# Side-chain swaps in a minibinder against a histidine phosphatase family protein

The target was a histidine phosphatase family protein.

Target sequence: MPVTQIYLVRHGEPDYEPIDSRGWPGMAADSAPLTALGMKQAEELADLLSGIRATYLVSSPFTRALHSAAIIGHRLALGVKVDHDLRDWLPDHTGRWRNVADVRAAQAEFEAYDGEWPDGIQRPWEPLSRVRERALAALARHTAGTDGPVLVITHAMVIRALTGERDTAHGAHEYYRYDT

Starting binder sequence: MSEEEKKFEEELIEAAKFAVEVLVERTGLDKKIVREHLALQAKQFAELGFDEEFVDRLLKAIEEA

Predicted structure:
Amino acid sequence: MPVTQIYLVRHGEPDYEPIDSRGWPGMAADSAPLTALGMKQAEELADLLSGIRATYLVSSPFTRALHSAAIIGHRLALGVKVDHDLRDWLPDHTGRWRNVADVRAAQAEFEAYDGEWPDGIQRPWEPLSRVRERALAALARHTAGTDGPVLVITHAMVIRALTGERDTAHGAHEYYRYDT
Amino acid sequence: MSEEEKKFEEELIEAAKFAVEVLVERTGLDKKIVREHLALQAKQFAELGFDEEFVDRLLKAIEEA
């Protein structure tokens, strides 16, 4: 298979209210499900993509992505595979951030340096090149022996790492040609 | 480990249990499948340097939710 057609999907709108109302720390946000709008976004995306005859669906393990993937997979009659390498950008390698301000600070620095550690100076946040590398490894695993289009349910930063697109909306997708 | 660090870890475990419950409830996926998918998050915690005791507690909580 010289080229695989991939549809990179950003999960639907996440619902952080159950996390925030419980006062749970920053990484707990990865347990957030979709809002009602987020579920509708996933349903609408599945309908939009029904004609491509996707044969494979793989998701990030994060709840917002897996929730989206479950909705899409049910509608398209595809089983859901999960790959850890499709997870969202990591703002802090210790996993110990507590609030949105910590994430915003990490993201501001990430953007100031175009997503790469300046002069090899180790930073807490994951460089964009690392996100790209692990995302490509996941794509290699899930395109091997796959005949038709692959749906990948992931996050805006992963889509950016693969495509350069900075502004993928919740429930939107980007087309990607994967060359083996 | 400080009391603050213990609370932080307990809250992460509670959030994982919440995720199992909400996904089973809202998606109709088999609970075993949901647990298996969410257990992959334990790999991330180990990679981030959380100790083996925490990772085992997290896996147990996911399995029991």

Every structure and every effect on binding described here came from a prediction model's assessment of the interface, and none was measured.

Trial 1. Leu40His changed a residue in the binder's second helix that rested against Val82, on a strand of the target. Per the model, the swap probably enhanced recognition of the target, and this variant became the current lead. The histidine kept the Val82 contact, and the differences lay elsewhere. Binder Gln41 gained a hydrogen bond to target Thr63, binder Leu38 reached the same threonine, and binder Arg26 met target Met39. Meanwhile, binder Leu23 and Thr27 let go of target Leu66 and His67, respectively. The benefit may have come from a small reseating of the helices more than from the imidazole itself.

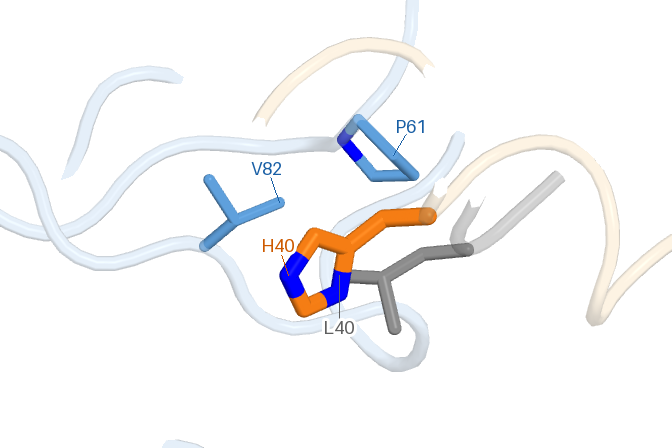
Leu40His beside target Pro61 and Val82, with the old side chain in gray, the new one in orange and the target's residues in blue. Each close-up shows one of several predicted models, with close polar atoms joined by dashes; some don't hold up in repeat predictions, and the text doesn't count them.

Trial 2. Leu38Phe put an aromatic ring in the second helix, where the leucine had lain against Thr63 and Leu66 of a target helix. Computed against the current lead, the outcome was strongly negative for binding, and Leu38 stayed. The phenylalanine reached the same partners, but binder His37 lost its hydrogen bond to the backbone of target Val80, and binder Lys43 and Gln44 lost contacts too. New contacts from binder Leu23 and Leu48 did not compensate. The larger, stiffer side chain probably fitted poorly and disturbed the seating of the second helix.

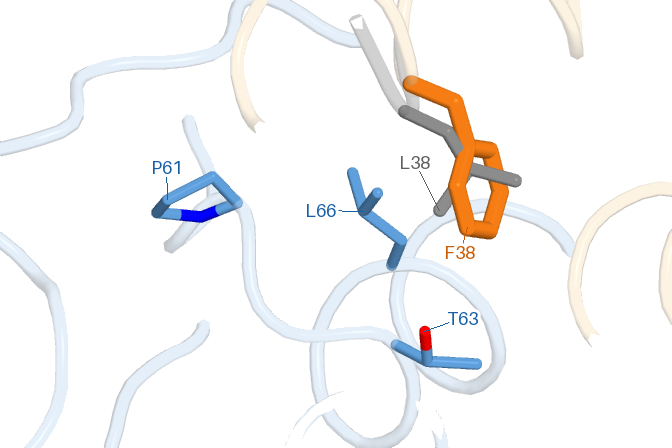
Leu38Phe with target Pro61, Thr63 and Leu66.

Trial 3. Ala15Phe enlarged a residue in the binder's first helix that sat against target Trp24 and Ala28 and made a backbone hydrogen bond with target Ser31. When binding was modelled for this variant, the result was a large loss relative to the current lead, and the swap was dropped. The model could not place the binder with any confidence, so there were no new contacts to interpret. Most likely the helix approached the target so closely here that a methyl group fitted and a benzyl group could not.

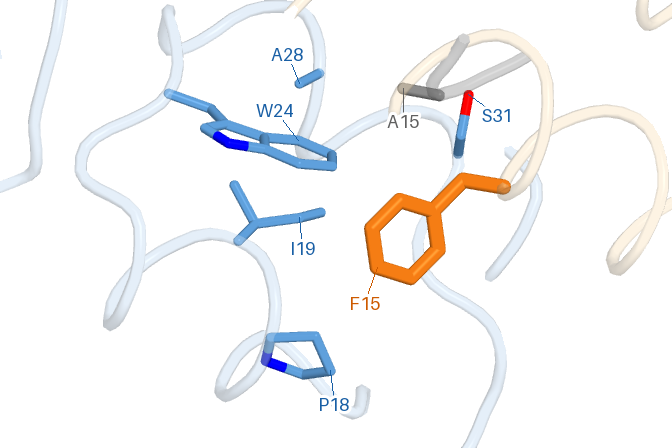
Ala15Phe with target Trp24, Ala28 and Ser31, along with Pro18 and Ile19.

Trial 4. Glu11Asp shortened an acidic side chain in the first helix that lay against Trp24 and Pro25 in a target loop. Following the swap, predicted binding was essentially unaltered, and the current lead kept Glu11. The aspartate touched the same residues. Elsewhere, binder Leu12 and Phe50 picked up contacts, while the Ala15 hydrogen bond to target Ser31 and the Glu47 contact with target His84 dropped out. The extra methylene of glutamate apparently contributed little.

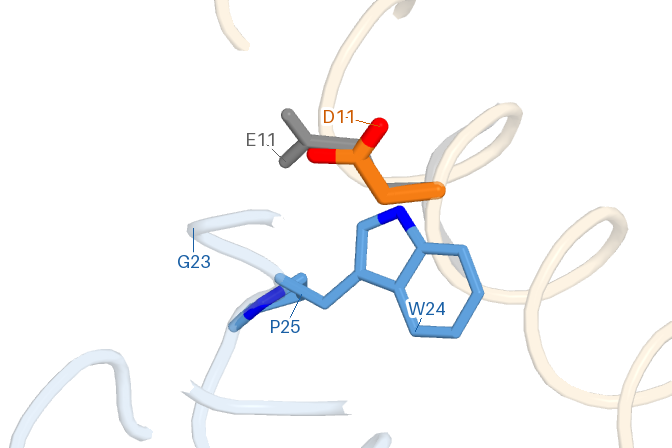
Glu11Asp next to target Gly23, Trp24 and Pro25.

Trial 5. Leu23Val trimmed a hydrophobic residue in the first helix that touched target Thr63 and His67. The model's call on this swap was that it left binding about as it was, so the leucine remained. Valine still reached His67 but no longer Thr63. Binder Ala15 also lost its hydrogen bond to target Ser31, and binder Thr27 drew away from target Ala70. A smaller nonpolar group seemed sufficient here, perhaps because binder Ala19, Leu38 and Gln41 also attended to Thr63.

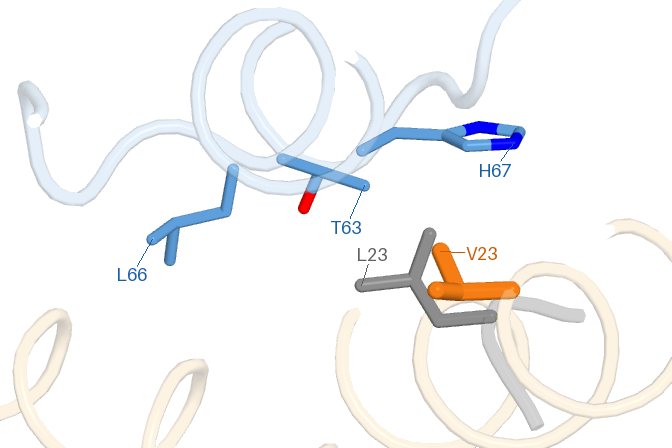
Leu23Val with target Thr63, Leu66 and His67.

Trial 6. Lys43Tyr replaced a flexible, positively charged residue in the second helix, which in the current lead leaned on target His84. The swap appeared to have no real effect on predicted binding and was not kept. Tyrosine met the same histidine. Binder Leu12 gained a contact with target Pro25, while binder Glu47 and Phe50 lost theirs with target His84 and Gly95, respectively. Since a neutral ring served as well as lysine, the contact probably did not depend on charge.

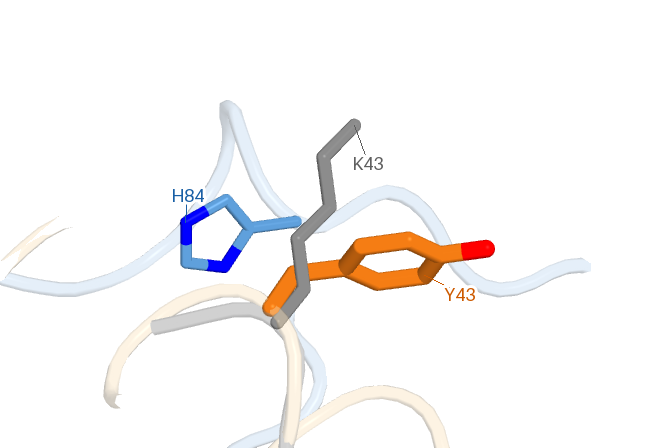
Lys43Tyr beside target His84.

Trial 7. Arg26Tyr altered a well-connected residue late in the first helix. The arginine formed a salt bridge with target Asp15, hydrogen-bonded to the backbone of target Leu34, and lay against target Met39 and His67. According to the model, the swap probably left recognition intact, and the current lead retained Arg26. Tyrosine gave up the salt bridge and the hydrogen bond, kept Met39 and His67, and added target Pro33. Ring packing may have offset the polar losses, or those interactions may have been worth little, as is common when water competes for them.

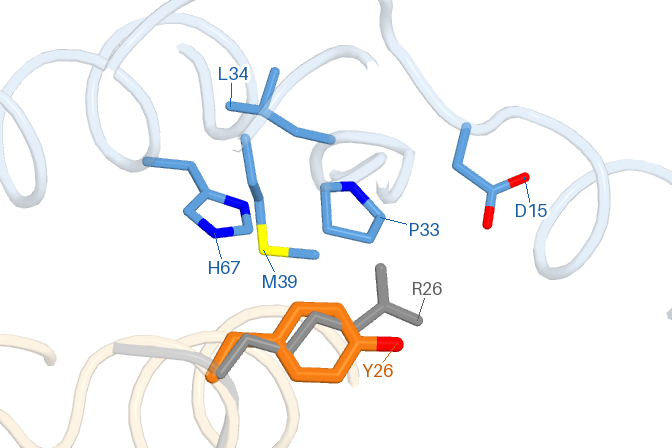
Arg26Tyr among target Asp15, Pro33, Leu34, Met39 and His67.

Trial 8. Phe18Tyr added a hydroxyl to a ring in the middle of the first helix, nestled among target Pro18, Arg22, Trp24 and Pro33. Set against the current lead, the computed outcome was flat, and phenylalanine stayed. Tyrosine had the same neighbors and found no hydrogen-bond partner on the target. The ring, which suits proline and tryptophan surfaces, presumably did the work in both versions.

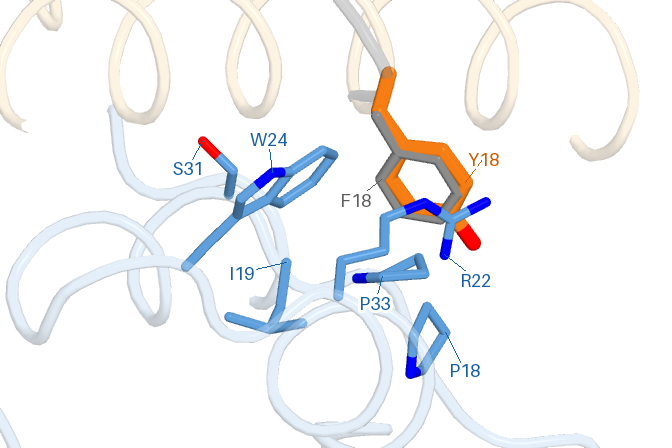
Phe18Tyr with target Pro18, Arg22, Trp24 and Pro33, plus Ile19 and Ser31.

Trial 9. Phe50Tyr made the same chemical change in the binder loop after the second helix, where the ring lay against target Gly95 and Arg96. For this variant, modelled binding came out level with the current lead, and the swap was not carried forward. Tyrosine stayed against Arg96 and hydrogen-bonded to the Gly95 backbone. Binder Phe8 and Leu48 gained contacts, but binder Ala15 loosened from target Ala28 and Ser31, and binder Gln44 left target Met27. Those losses may have cancelled whatever the new hydrogen bond offered.

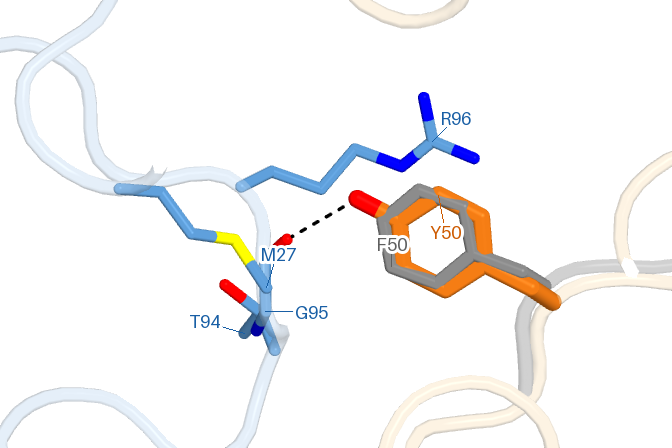
Phe50Tyr with target Met27, Thr94, Gly95 and Arg96.

Trial 10. Phe8Tyr added a hydroxyl early in the first helix, where the phenylalanine touched target Pro25, Arg96 and Arg98. After the swap, predicted binding was enhanced, and this variant, carrying both His40 and Tyr8, became the current lead. The tyrosine kept Pro25 and Arg96, exchanged Arg98 for target Gly26, and hydrogen-bonded to the backbone of target Met27 and Gly95. A hydroxyl can both donate and accept, and here it probably tied the binder to two separate target loops while the ring went on packing. No contacts were lost at other binder positions.

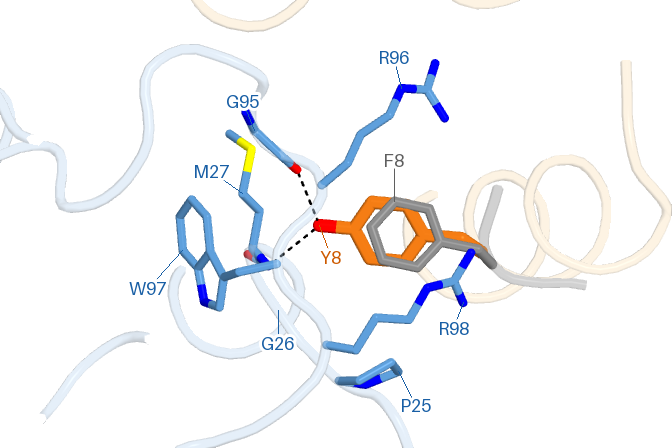
Phe8Tyr with target Pro25, Gly26, Met27, Gly95, Arg96, Trp97 and Arg98.

Trial 11. Glu14Asp shortened a first-helix residue whose only partner was target Trp24. By the model's reckoning, this swap left binding as it was, and Glu14 was retained. Aspartate still touched the tryptophan, and nothing else shifted. As at binder position 11, the length of an acidic side chain beside this target loop seemed unimportant.

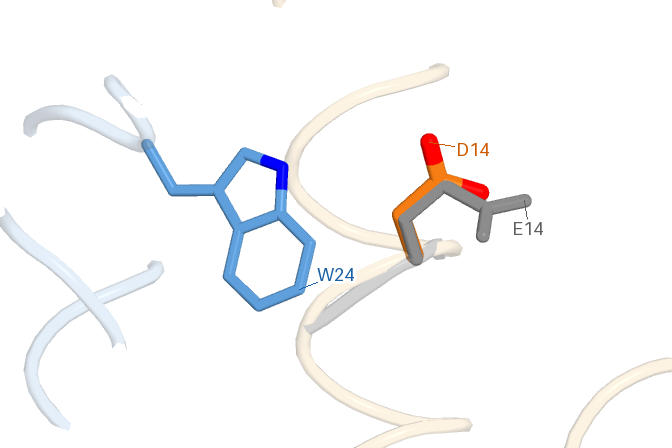
Glu14Asp beside target Trp24.

Trial 12. Phe45Leu exchanged an aromatic side chain for an aliphatic one in the second helix, at a contact with target Met27. The swap appeared to impair predicted binding, so the current lead kept Phe45. Leucine still reached the methionine, and the only contact lost was between binder Phe18 and target Ile19. The contacts alone did not explain the drop well. Methionine associates favorably with aromatic faces, and the smaller leucine may have covered it less fully or given the binder's helices less support.

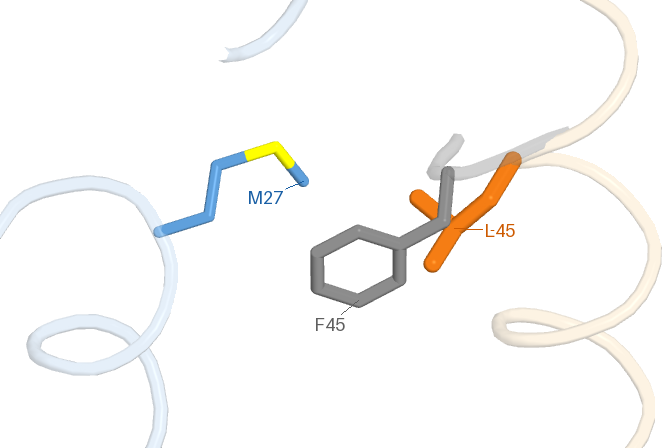
Phe45Leu beside target Met27.

Trial 13. Leu38Asp placed a short, charged side chain where leucine met target Thr63 and Leu66. In the model, the swap probably impaired recognition severely, and it was discarded. Aspartate made no consistent contact with the target. Binder His37 traded its hydrogen bond with the target Val80 backbone for one with the Pro61 backbone, and binder Arg26 lost target Leu34 and Met39, while binder Leu23 and Leu29 moved onto target Leu66. Burying a carboxylate against a largely nonpolar patch is costly, and the binder seemed to shift instead. Together with Leu38Phe, this suggested that the site needed both the greasiness and the size of leucine.

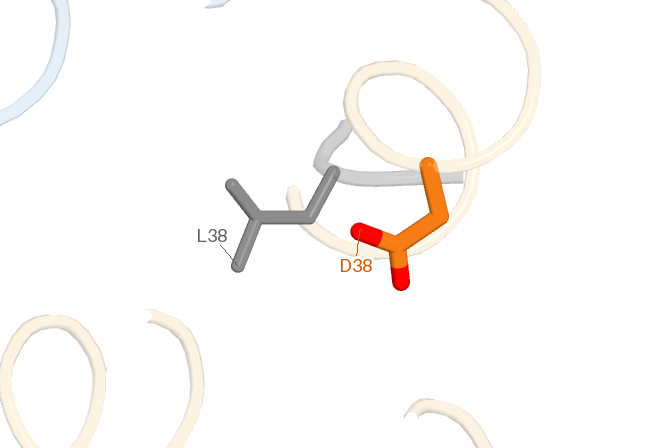
Leu38Asp, with the old binder laid onto the new pose and no target residue close enough to be drawn.

Trial 14. Phe18Tyr was tried again, now with Tyr8 in the binder and with the phenylalanine touching target Ile19 as well as Pro18, Arg22, Trp24 and Pro33. The computed comparison with the current lead was neutral for binding, and Phe18 stayed. Tyrosine lost Ile19, kept the rest and again made no hydrogen bond to the target. The contrast with position 8 suggested that a hydroxyl needed well-placed partners to be of any use.

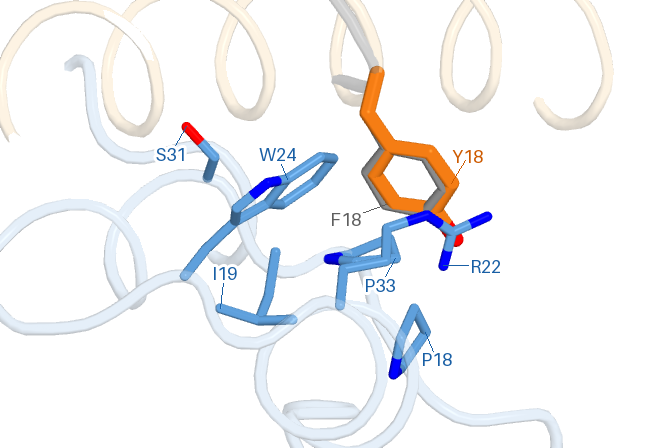
Phe18Tyr in the Tyr8 background, with target Pro18, Ile19, Arg22, Trp24, Ser31 and Pro33.

Trial 15. Glu4Val removed a negative charge near the start of the first helix, where the glutamate lay against target Arg98. Predicted binding for this variant was on a par with the current lead, which kept Glu4. Valine touched the same arginine. Despite the opposite charges, the glutamate had not been modelled in a salt bridge, which probably explained why its charge was dispensable.

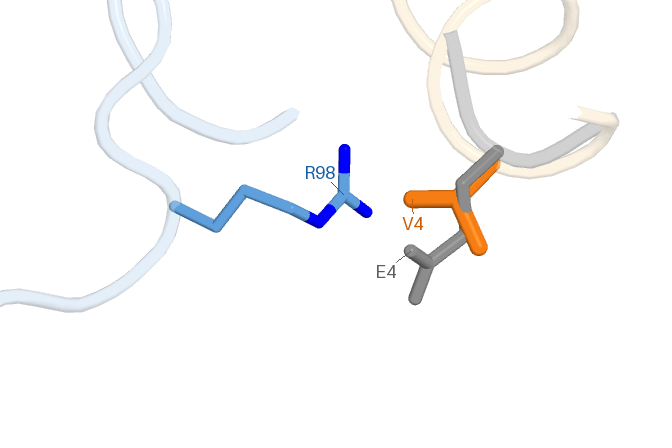
Glu4Val beside target Arg98.

Trial 16. Phe50Asn put a small polar amide in place of the binder's loop ring that covered target Gly95 and Arg96. With this swap, predicted binding was sharply reduced, and the current lead stood. Asparagine hydrogen-bonded to Arg96 but lost the packing against both residues. Because tyrosine had been tolerated here, the likely requirement was a broad aromatic face lying over the glycine and the arginine, something a hydrogen bond could not replace.

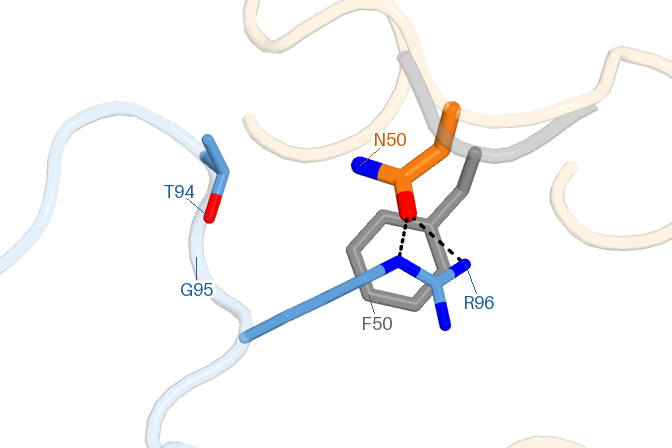
Phe50Asn with target Thr94, Gly95 and Arg96.

Trial 17. Lys43Arg kept the positive charge at the binder's second-helix contact with target His84 but spread it over a guanidinium group. The model judged that the swap left binding much the same, and Lys43 remained. Arginine touched His84 with no other changes. With lysine, tyrosine and arginine all faring alike, this looked like a permissive position at the edge of the interface.

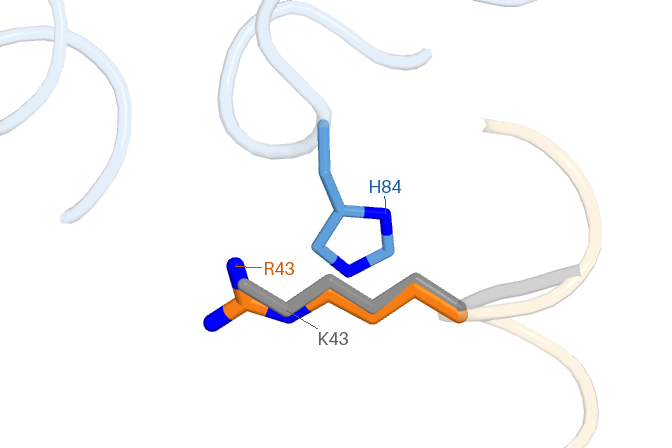
Lys43Arg beside target His84.

The best design overall was the one from trial 10, carrying Leu40His and Phe8Tyr. It was predicted to bind far better than the starting design, and its interface was modelled with confidence.

Final binder sequence: MSEEEKKYEEELIEAAKFAVEVLVERTGLDKKIVREHLAHQAKQFAELGFDEEFVDRLLKAIEEA

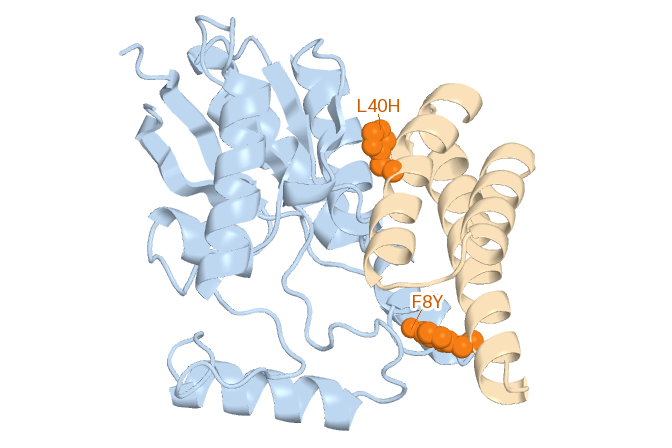
The whole final complex, with the target in pale blue, the binder in pale orange, and the changed side chains, Tyr8 and His40, as orange spheres.

For this target, the predictions favored a closely fitted, largely nonpolar interface with polar groups at selected points. The binder did best with tyrosine at position 8, bridging the backbone of target Met27 and Gly95, and with histidine at 40 beside target Val82, although the reason for the latter was less clear. The predictions also favored a small residue at 15 against target Trp24 and Ala28, leucine at 38 against target Thr63 and Leu66, phenylalanine at 45 on target Met27, and an aromatic ring at 50 over target Gly95 and Arg96. Either phenylalanine or tyrosine served at 18, though nothing without a ring was tried there.

Binder positions 4, 11, 14, 23, 26 and 43 accepted the swaps tried without predicted gain or loss. The changes to avoid, on these predictions, were bulk at 15, an aromatic ring or an acidic group at 38, and loss of the ring at 45 or, especially, at 50.